# Swaps on a Minibinder for a P-II Family Nitrogen Regulator

The target is a P-II family nitrogen regulator from Flavobacteriaceae; the sequence shown may be one domain of it.

Target sequence: MIKIEAKIRKSKFKEVKRTLIKEGFESFNYHLTRCISKKSEKRFYRGVEFDTISSERIDFSIYINDKDVKNVLDIIVNTGTTGDADDSLIGVFKLTQAFMVKNSDGSDKLIEKI

Starting binder, a minibinder and the first incumbent: DDNAEYALILDLSDILRKGLSEIVVSYYRRENGRYRPRELTVPAKGMSAADIIMEAIRQIERQ

The two are predicted to dock like this:
């Protein structure tokens, strides 16, 4: 099980969302984030430096089977970025343990440990 | 504690930079209950950003 996280430009997220759903990735989380980019602190588990420049991003996360990692990455990169000047972040996390719960339709649902 | 075996976190500006034959990629691996920083060198020439990330994943998982 792989978790993918990405900070995607708000203007690009609509197409990322549409494409993910079209390709059958219909279960994911997102929220609007305003980022302040000032070099006062580093977050080692994210590797991101913040500075004073404010920007809006969509924090996106999805849990997928290892087989689907390439497809999801292609969607995020091809539809969610503005090319070679894009400062978007992607995190790929190989889960060591995951908790599974069935959805009401009988499909598996992952629960993150809090 | 995080529940990840490894974590690969990338700034796309570092990967999307053109003209590179290789890219050094940093990641964290869980070792003895701690996350340890590690590095890989992955080929980049003629590869999409997704291909570069997949190659990094492949190398991490072979260790």
């Amino acid at each position: 099980m792989i978790k993918i996280e990405a900070k995607i430009r708000k203007s690009k997220f609509k197409e990322v969302k549409r494409t993910l759903i079209k390709e059958g990735f219909e279960s994911f989380n997102y929220h609007l984030t305003r980022c302040i980019s000032k070099k006062s602190e580093k977050r080692f588990y994210r590797g991101v430096e913040f500075d004073t420049i404010s920007s809006e991003r969509i924090d996106f996360s999805i849990y997928i089977n290892d087989k689907d990692v390439k497809n999801v990455l292609d969607i995020i990169v091809n539809t969610g970025t503005t090319g070679d000047a894009d400062d978007s972040l992607i995190g790929v996390f190989k889960l060591t343990q995951a908790f599974m719960v069935k959805n009401s339709d009988g499909s598996d649902k992952l629960i993150e440990k809090i | 504690d995080d529940n990840a075996e490894y974590a690969l976190i990338l700034d796309l500006s570092d990967i999307l930079r053109k003209g590179l034959s290789e890219i050094v990629v940093s990641y964290y691996r869980r070792e003895n209950g701690r996350y340890r920083p590690r590095e890989l060198t992955v080929p980049a020439k003629g590869m999409s950003a997704a291909d570069i990330i997949m190659e990094a994943i492949r190398q991490i998982e072979r260790q």

The structures and binding outcomes described here all come from a predictive model; none has been measured in a laboratory.

## N3->Y and L16->F

How would you describe the impact of N3->Y together with L16->F on binding?

Result: Negligible, most likely; the prediction is about level with the incumbent, which stays the starting design. Binder position 3 lies in the loop before the first strand, and its backbone hydrogen bonds to the target's T96 survive the swap. Y3 also reaches the target's L95. On the first helix, L16 touches the target's G83 and D84, while F16 keeps only G83. The neighboring S13 loses its backbone bond to the target's D86. Perhaps the small gain and the small losses offset each other.

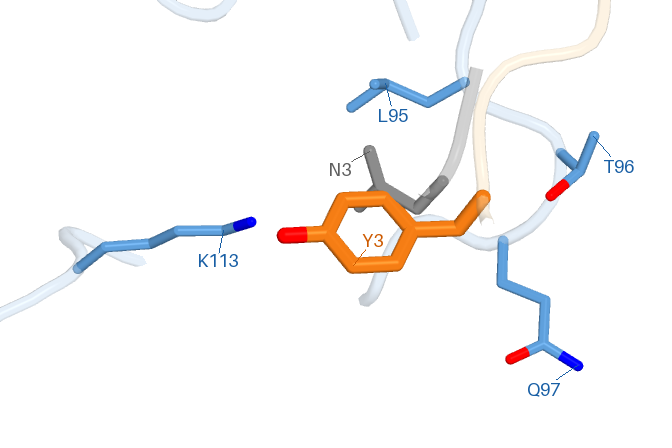
N3->Y in close-up, with the old side chain in gray, the new one in orange and the target's residues, including L95 and T96, in blue. Only one of the repeated predictions is pictured each time, with dashes for its possible hydrogen bonds; a bond that most other predictions lack is treated as absent in the text.

## Y6->K and I57->L

Could Y6->K with I57->L give the binder a tighter hold on the target?

Result: No, a much looser hold is predicted, and the incumbent stays. In the incumbent, Y6 sits on the binder's first strand, pairing backbone to backbone with the target's K94 and lying against that residue's side chain. I57, on the second helix, covers the target's V92. With both swaps in place the model finds no reliable placement for the binder, so there are no new contacts to compare. One inference is that a lysine at position 6 brings positive charge towards K94, which is also positive. The share due to I57->L is unknown.

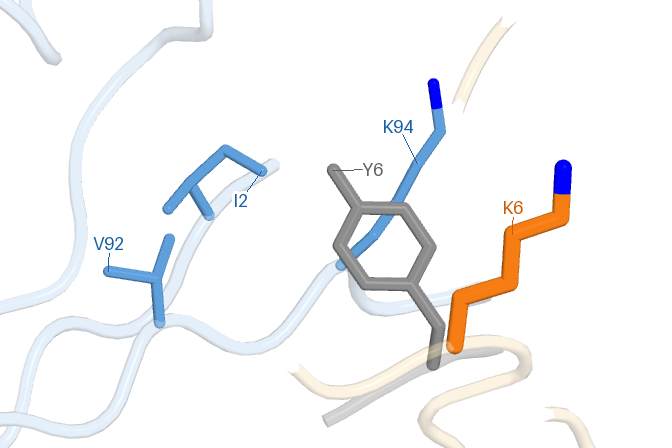
Y6->K in close-up, with the target's I2, V92 and K94.

## A49->G and A50->M

Relative to the incumbent, is the variant with A49->G and A50->M a tighter or a looser binder of the target?

Result: Looser, and by a wide margin, in the prediction; the incumbent stays. Both positions are on the binder's second helix, which faces a helix of the target. A49 rests on the target's V77, and G49 gives that up. M50 keeps the target's L73 and D74 and adds V77, yet its neighbors suffer: D51 loses its salt bridge with the target's K70, and I53 and M54 both come away from L73. Possibly the larger methionine crowds a closely packed spot, though the glycine may matter as much.

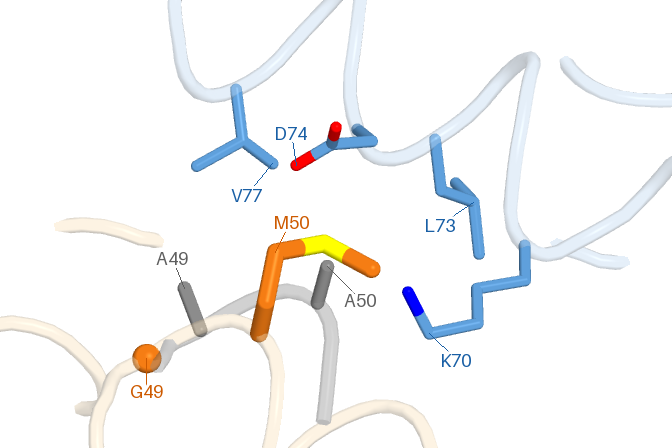
A50->M and A49->G in close-up, with the target's K70, L73, D74 and V77.

## A4->H and L12->V

Predict the direction in which A4->H plus L12->V shifts affinity for the target.

Result: Downward; affinity likely drops, and the incumbent stays. H4, in the loop ahead of the first strand, keeps A4's contact with the target's F93 and adds L95. V12, at the start of the first helix, keeps the backbone bond to the target's S88 and the contact with I90, but no longer packs against S88. S13's backbone bond to D86 also disappears. Valine's smaller size may be part of the reason, but the histidine is not tested alone.

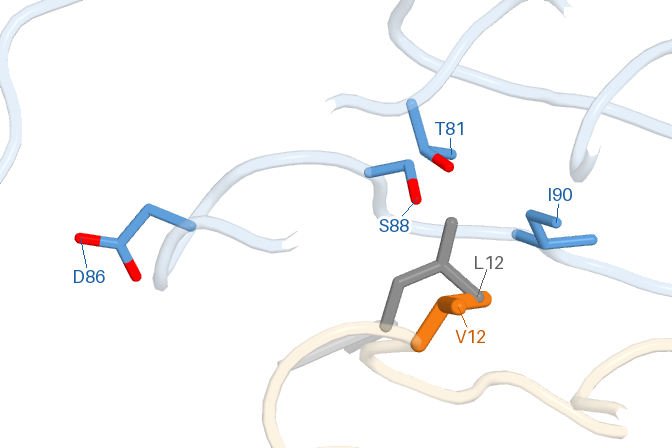
L12->V in close-up, with the target's T81, D86, S88 and I90.

## L10->W and R30->I

Does the variant with L10->W and R30->I weaken or strengthen the association of the binder with the target?

Result: It weakens it, severely, according to the prediction, so the incumbent stays. L10 is on the first strand, joined backbone to backbone with the target's I90. R30, on the second strand, has no lasting contact with the target. The model offers no trustworthy pose for the variant, so nothing can be read from its contacts. Tryptophan is far bulkier than leucine and may not fit at this edge, but that is an inference, and R30->I is not separated from it.

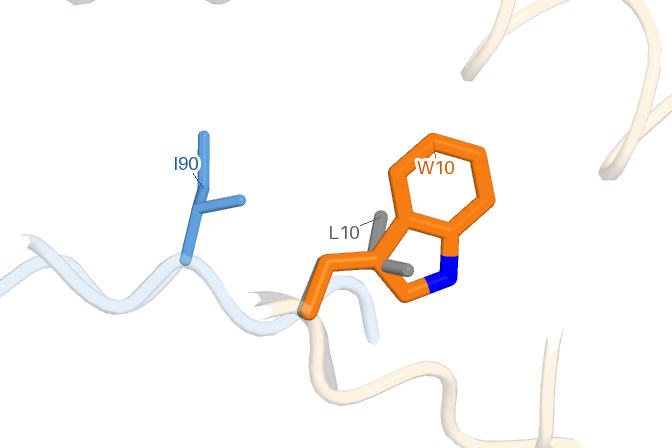
L10->W in close-up, with the target's I90.

## E5->A and Y6->H

How would you describe the impact of E5->A and Y6->H on binding?

Result: Strongly negative, most likely; the incumbent stays. These neighbors on the first strand both form backbone bonds with the target's K94. E5's side chain also lies along K94 and T96, and Y6's along K94. After the swaps the predicted complex is too uncertain to show what replaces those contacts. A plausible reading is that alanine removes a negative charge that suits the positive K94. The effect of the histidine cannot be told apart from it.

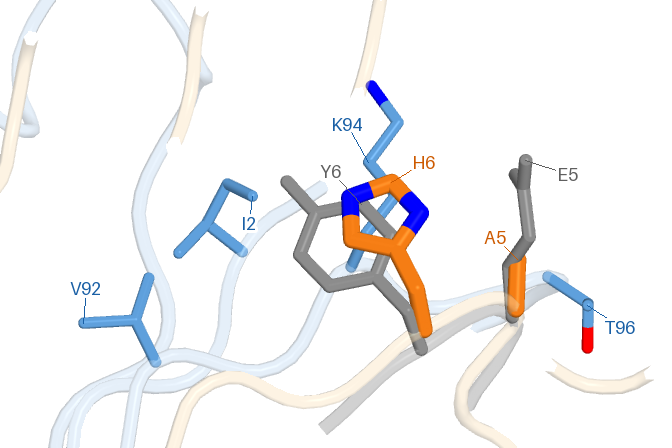
Y6->H and E5->A in close-up, with the target's I2, V92, K94 and T96.

## E5->R and D51->W

Could E5->R with D51->W give the binder a tighter hold on the target?

Result: No, a far looser hold is predicted, and the incumbent stays. Both swaps remove an acid that sits near a target lysine: E5 beside K94 on the strand side, and D51 in a salt bridge with K70 on the helix side. Once again the model cannot place the variant with confidence. The likely problem is charge, since arginine would set positive against positive at K94 and tryptophan cannot form a salt bridge with K70. Which loss costs more is not resolved.

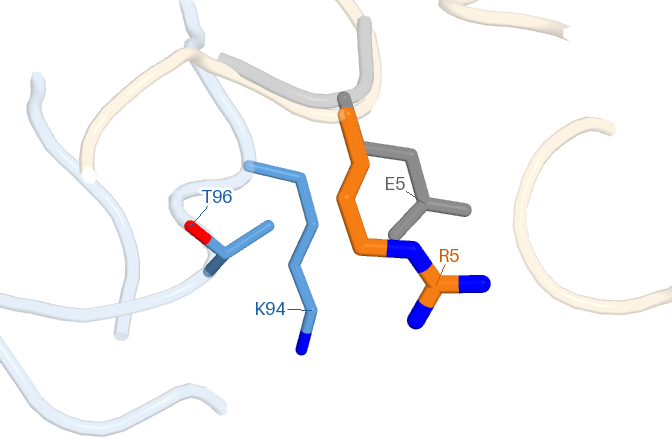
E5->R in close-up, with the target's K94 and T96.

## L10->A and A50->R

Relative to the incumbent, is the variant with L10->A and A50->R a tighter or a looser binder of the target?

Result: Much looser, by prediction; the incumbent stays. A10 keeps the backbone bond to the target's I90. R50 still touches L73 and D74 and gains a salt bridge with D74, but it also comes close to K70, which carries the same charge. Nearby, A49 leaves V77 and D51 loses its salt bridge with K70. It may be that the arginine's charge disturbs the D51 pairing, although the smaller side chain at position 10 could also contribute.

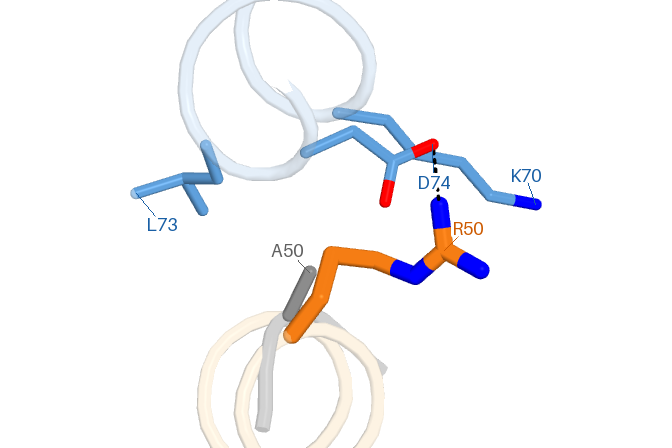
A50->R in close-up, with the target's K70, L73 and D74.

## L10->V and L16->R

Predict the direction in which L10->V plus L16->R shifts affinity for the target.

Result: Upward; affinity likely rises, and this variant becomes the incumbent. V10 keeps the backbone bond to the target's I90. On the first helix, L16 had touched G83 and D84; R16 keeps G83, hydrogen bonds to T81 and forms a salt bridge with D87. There are losses too: I9 no longer packs against F93, and S13 drops its backbone bond to D86. A positive side chain facing an acidic stretch of the target is a reasonable explanation, but the two swaps arrive together.

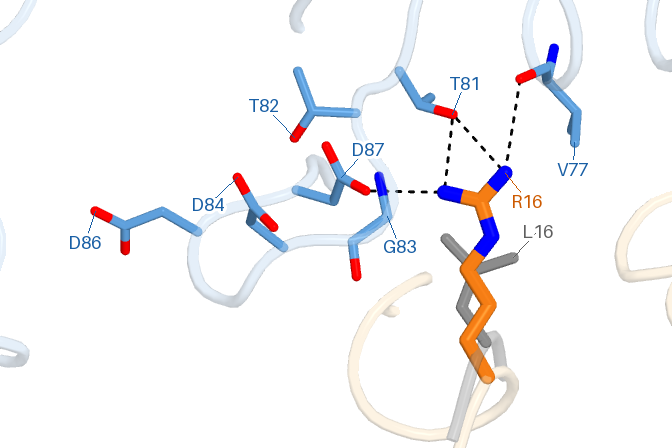
L16->R in close-up, with the target's T81, G83, D84, D86 and D87 among the residues drawn.

## A50->F and D51->W

Does the variant with A50->F and D51->W weaken or strengthen the association of the binder with the target?

Result: It weakens it, by a large predicted margin; the incumbent keeps V10 and R16. F50 covers the target's K70, L73 and D74, more than A50 did. W51, however, makes no lasting contact where D51 had its salt bridge with K70. Around them, A49 leaves V77, and I53 and M54 both leave L73, while I9 regains F93. Two large aromatics probably push this part of the helix out of its close fit.

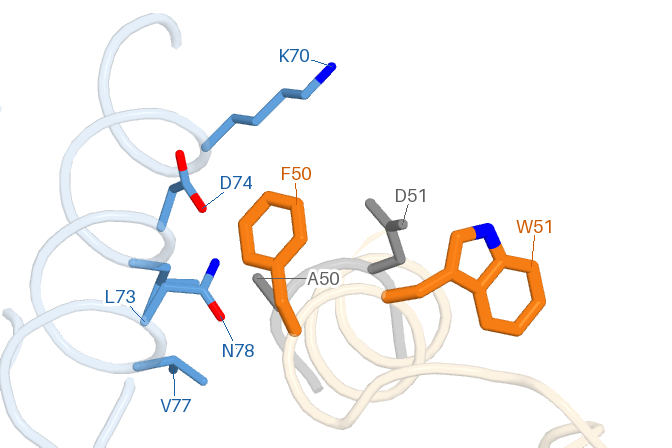
A50->F and D51->W in close-up, with the target's K70, L73, D74, V77 and N78.

## L8->K and V10->L

How would you describe the impact of L8->K and V10->L on binding?

Result: Strongly negative, most likely, so the incumbent stays. Both residues are on the first strand, with L8 bonded through its backbone to the target's V92 and V10 to I90. The variant has no dependable predicted pose, so its contacts explain nothing directly. Lysine puts a charge in place of a greasy side chain next to nonpolar target residues, which is a likely cause. V10->L simply restores the starting residue.

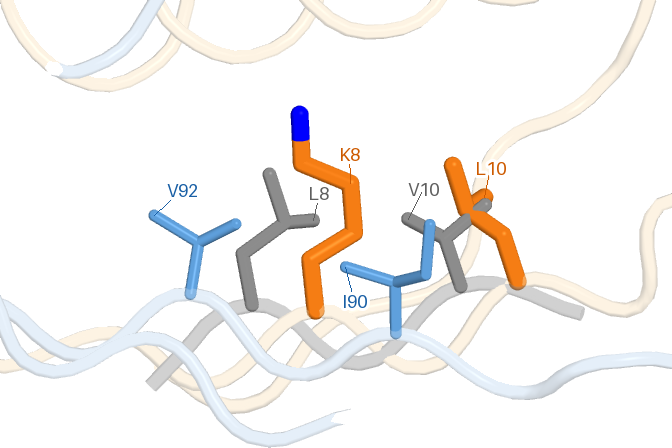
L8->K and V10->L in close-up, with the target's I90 and V92.

## Y6->W and A50->V

Could Y6->W with A50->V give the binder a tighter hold on the target?

Result: Yes, a tighter hold is predicted, and the variant becomes the incumbent. W6 keeps the backbone bond and the side-chain contact with the target's K94, and spreads onto I2 and V92. V50 stays on L73 and D74 and adds V77. The cost is that A49 leaves V77, M54 leaves L73 and D51 loses its salt bridge with K70. Tryptophan's broad, greasy surface probably helps against I2 and V92, but the valine may share the credit.

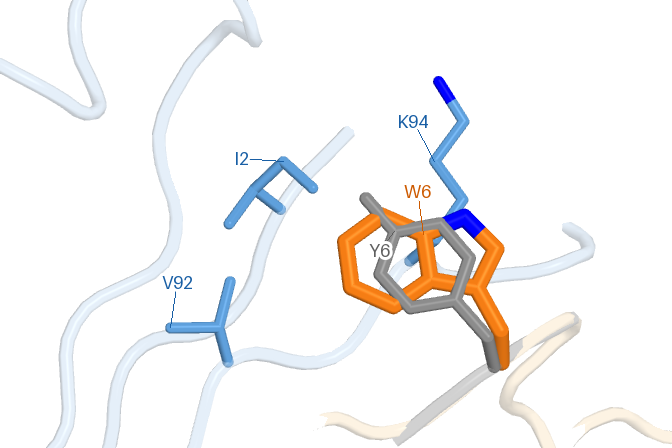
Y6->W in close-up, with the target's I2, V92 and K94.

## A4->I and Y35->L

Relative to the incumbent, is the variant with A4->I and Y35->L a tighter or a looser binder of the target?

Result: Neither; predicted affinity roughly matches the incumbent, which stays. A4 sits on the target's F93, whereas I4 only grazes F93, K94 and L95. Position 35, on the third strand, has no lasting target contact before or after. L12 picks up T81. The extra bulk at position 4 seems to find little firm to press against.

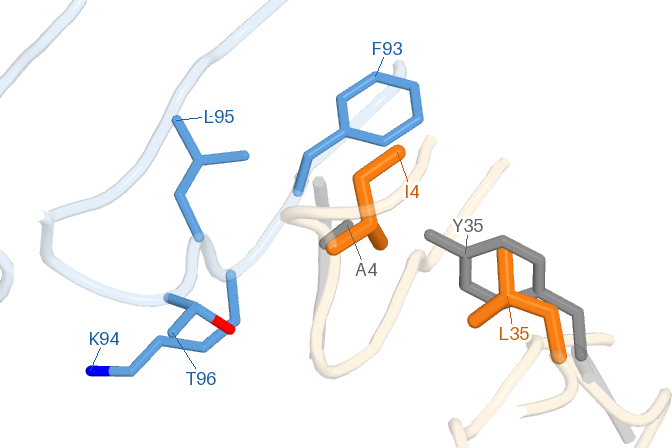
A4->I and Y35->L in close-up, with the target's F93, K94, L95 and T96.

## L8->F and L12->H

Predict the direction in which L8->F plus L12->H shifts affinity for the target.

Result: Downward; affinity likely drops, and the incumbent stays. F8 keeps its backbone bond to the target's V92 and now packs on it as well. H12 keeps the backbone bond and contact with S88 and reaches V77 and T81, but lets go of I90. R16 loses its hydrogen bond to T81, while I57 gains V92. Histidine is more polar than leucine and may suit I90 less well, though F8 is not cleared of blame.

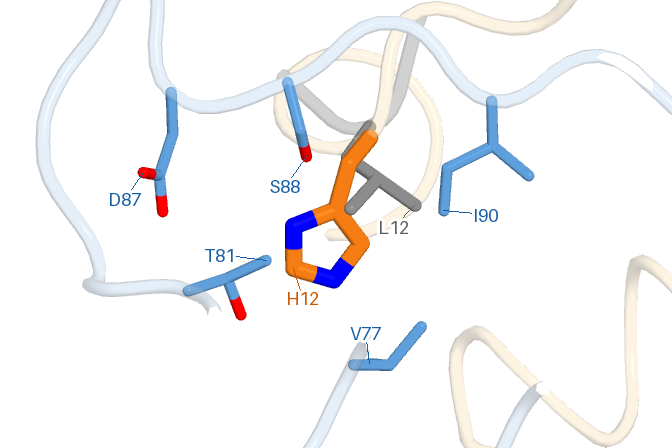
L12->H in close-up, with the target's V77, T81, D87, S88 and I90.

## D14->I and M47->R

Does the variant with D14->I and M47->R weaken or strengthen the association of the binder with the target?

Result: It does neither, as far as the prediction can tell, and the incumbent stays. D14 is on the first helix and M47 in the loop before the second. Neither position has a lasting target contact before or after its swap, which fits the flat outcome.

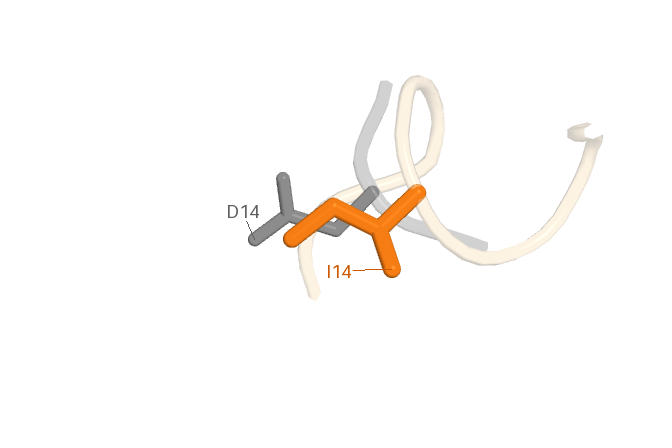
D14->I in close-up, where no target residue is close enough to be drawn.

## V10->L and S13->Q

How would you describe the impact of V10->L and S13->Q on binding?

Result: Negligible, most likely; the incumbent stays. L10 keeps the backbone bond to the target's I90, just as V10 does. Q13 now touches D86, and I9 regains F93, yet neither gain shows in the predicted outcome. Since leucine and valine are both greasy and similar in size, position 10 probably accepts either.

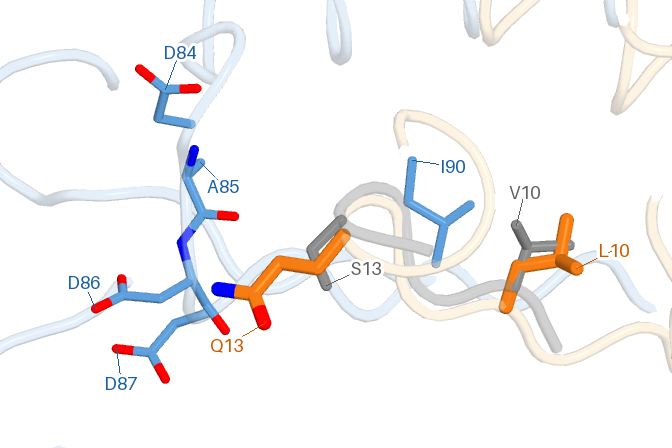
S13->Q and V10->L in close-up, with the target's D84, A85, D86, D87 and I90.

## A4->I and I15->L

Could A4->I with I15->L give the binder a tighter hold on the target?

Result: No, the hold is predicted to stay similar, and the incumbent stays. I4 rests on the target's F93 as A4 does. Position 15, on the first helix, lacks a lasting target contact with either residue. With the contacts unchanged, a level result is unsurprising.

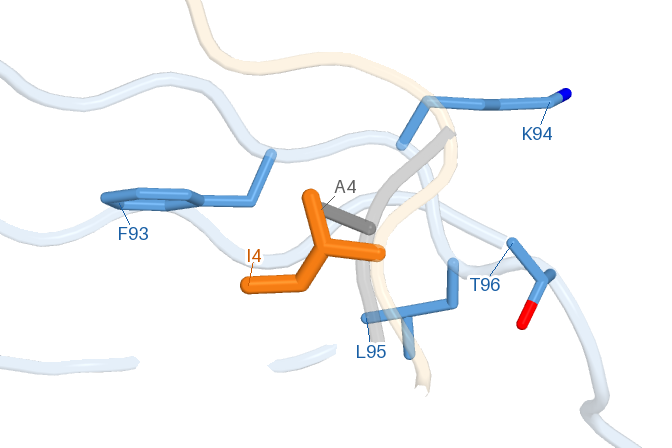
A4->I in close-up, with the target's F93, K94, L95 and T96.

## A4->I and I9->V

Relative to the incumbent, is the variant with A4->I and I9->V a tighter or a looser binder of the target?

Result: Neither; predicted affinity is about the same, and the incumbent stays. I4 again sits on the target's F93. On the first strand, I9 brushes I90 and G91, and V9 brushes those and F93. L12 gains T81. These are light touches between similar greasy side chains, which may be why little changes.

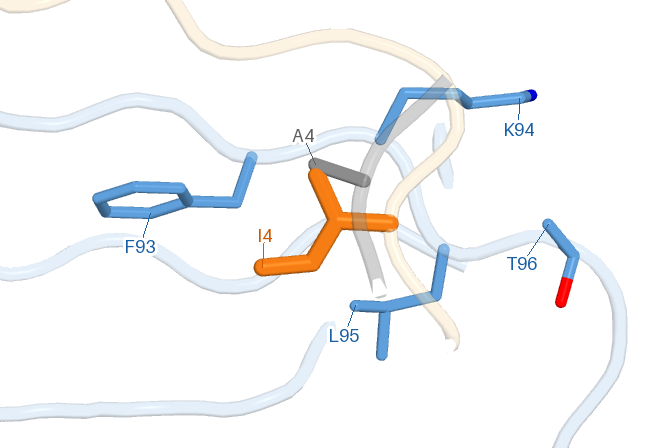
A4->I, from the variant that also carries I9->V, in close-up with the target's F93, K94, L95 and T96.

## The Overall Best

The best design is the incumbent set by Y6->W with A50->V, which also carries L10->V and L16->R. It is predicted to bind far more tightly than the starting design.

Best binder sequence: DDNAEWALIVDLSDIRRKGLSEIVVSYYRRENGRYRPRELTVPAKGMSAVDIIMEAIRQIERQ

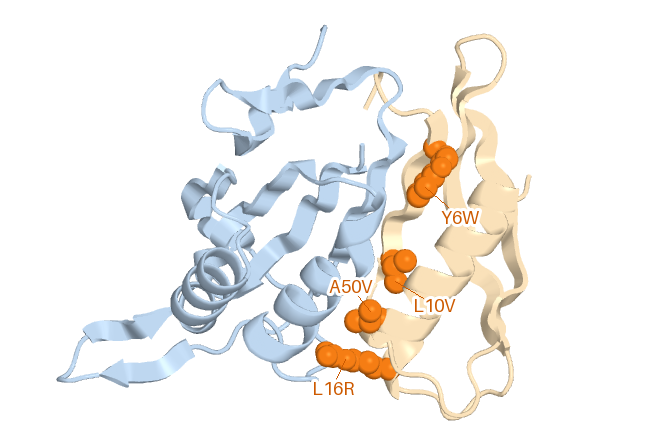
The whole final complex, with the target in pale blue, the binder in pale orange and the side chains that differ from the start as orange spheres.

## What This Target Wants From a Binder

The predictions favor a first strand that pairs backbone to backbone with the target's edge from I90 to K94, with a loop bond to T96 just before it. Along that strand, position 5 seems to want an acid near K94, and position 6 a large aromatic, with tryptophan ahead of tyrosine and lysine or histidine best avoided. Position 8 looks greasy, and a lysine there is a risk. Position 10 takes leucine or valine; tryptophan and alanine appear only in variants that fare badly.

On the first helix, leucine at position 12 is worth keeping, as both replacements come with weaker predictions. Arginine at position 16 suits the acidic stretch around D87, whereas phenylalanine there brings no gain.

On the second helix, position 50 favors a small greasy residue such as valine over methionine, phenylalanine or arginine. Tryptophan at position 51 is best avoided, although the best design does without the salt bridge from D51 to K70. Most of these swaps were made in pairs, so each lesson about a single position remains tentative.

Positions 4, 9, 14, 15, 35 and 47 tolerate the mild changes tried in the later steps, and are poor places to look for a large predicted gain.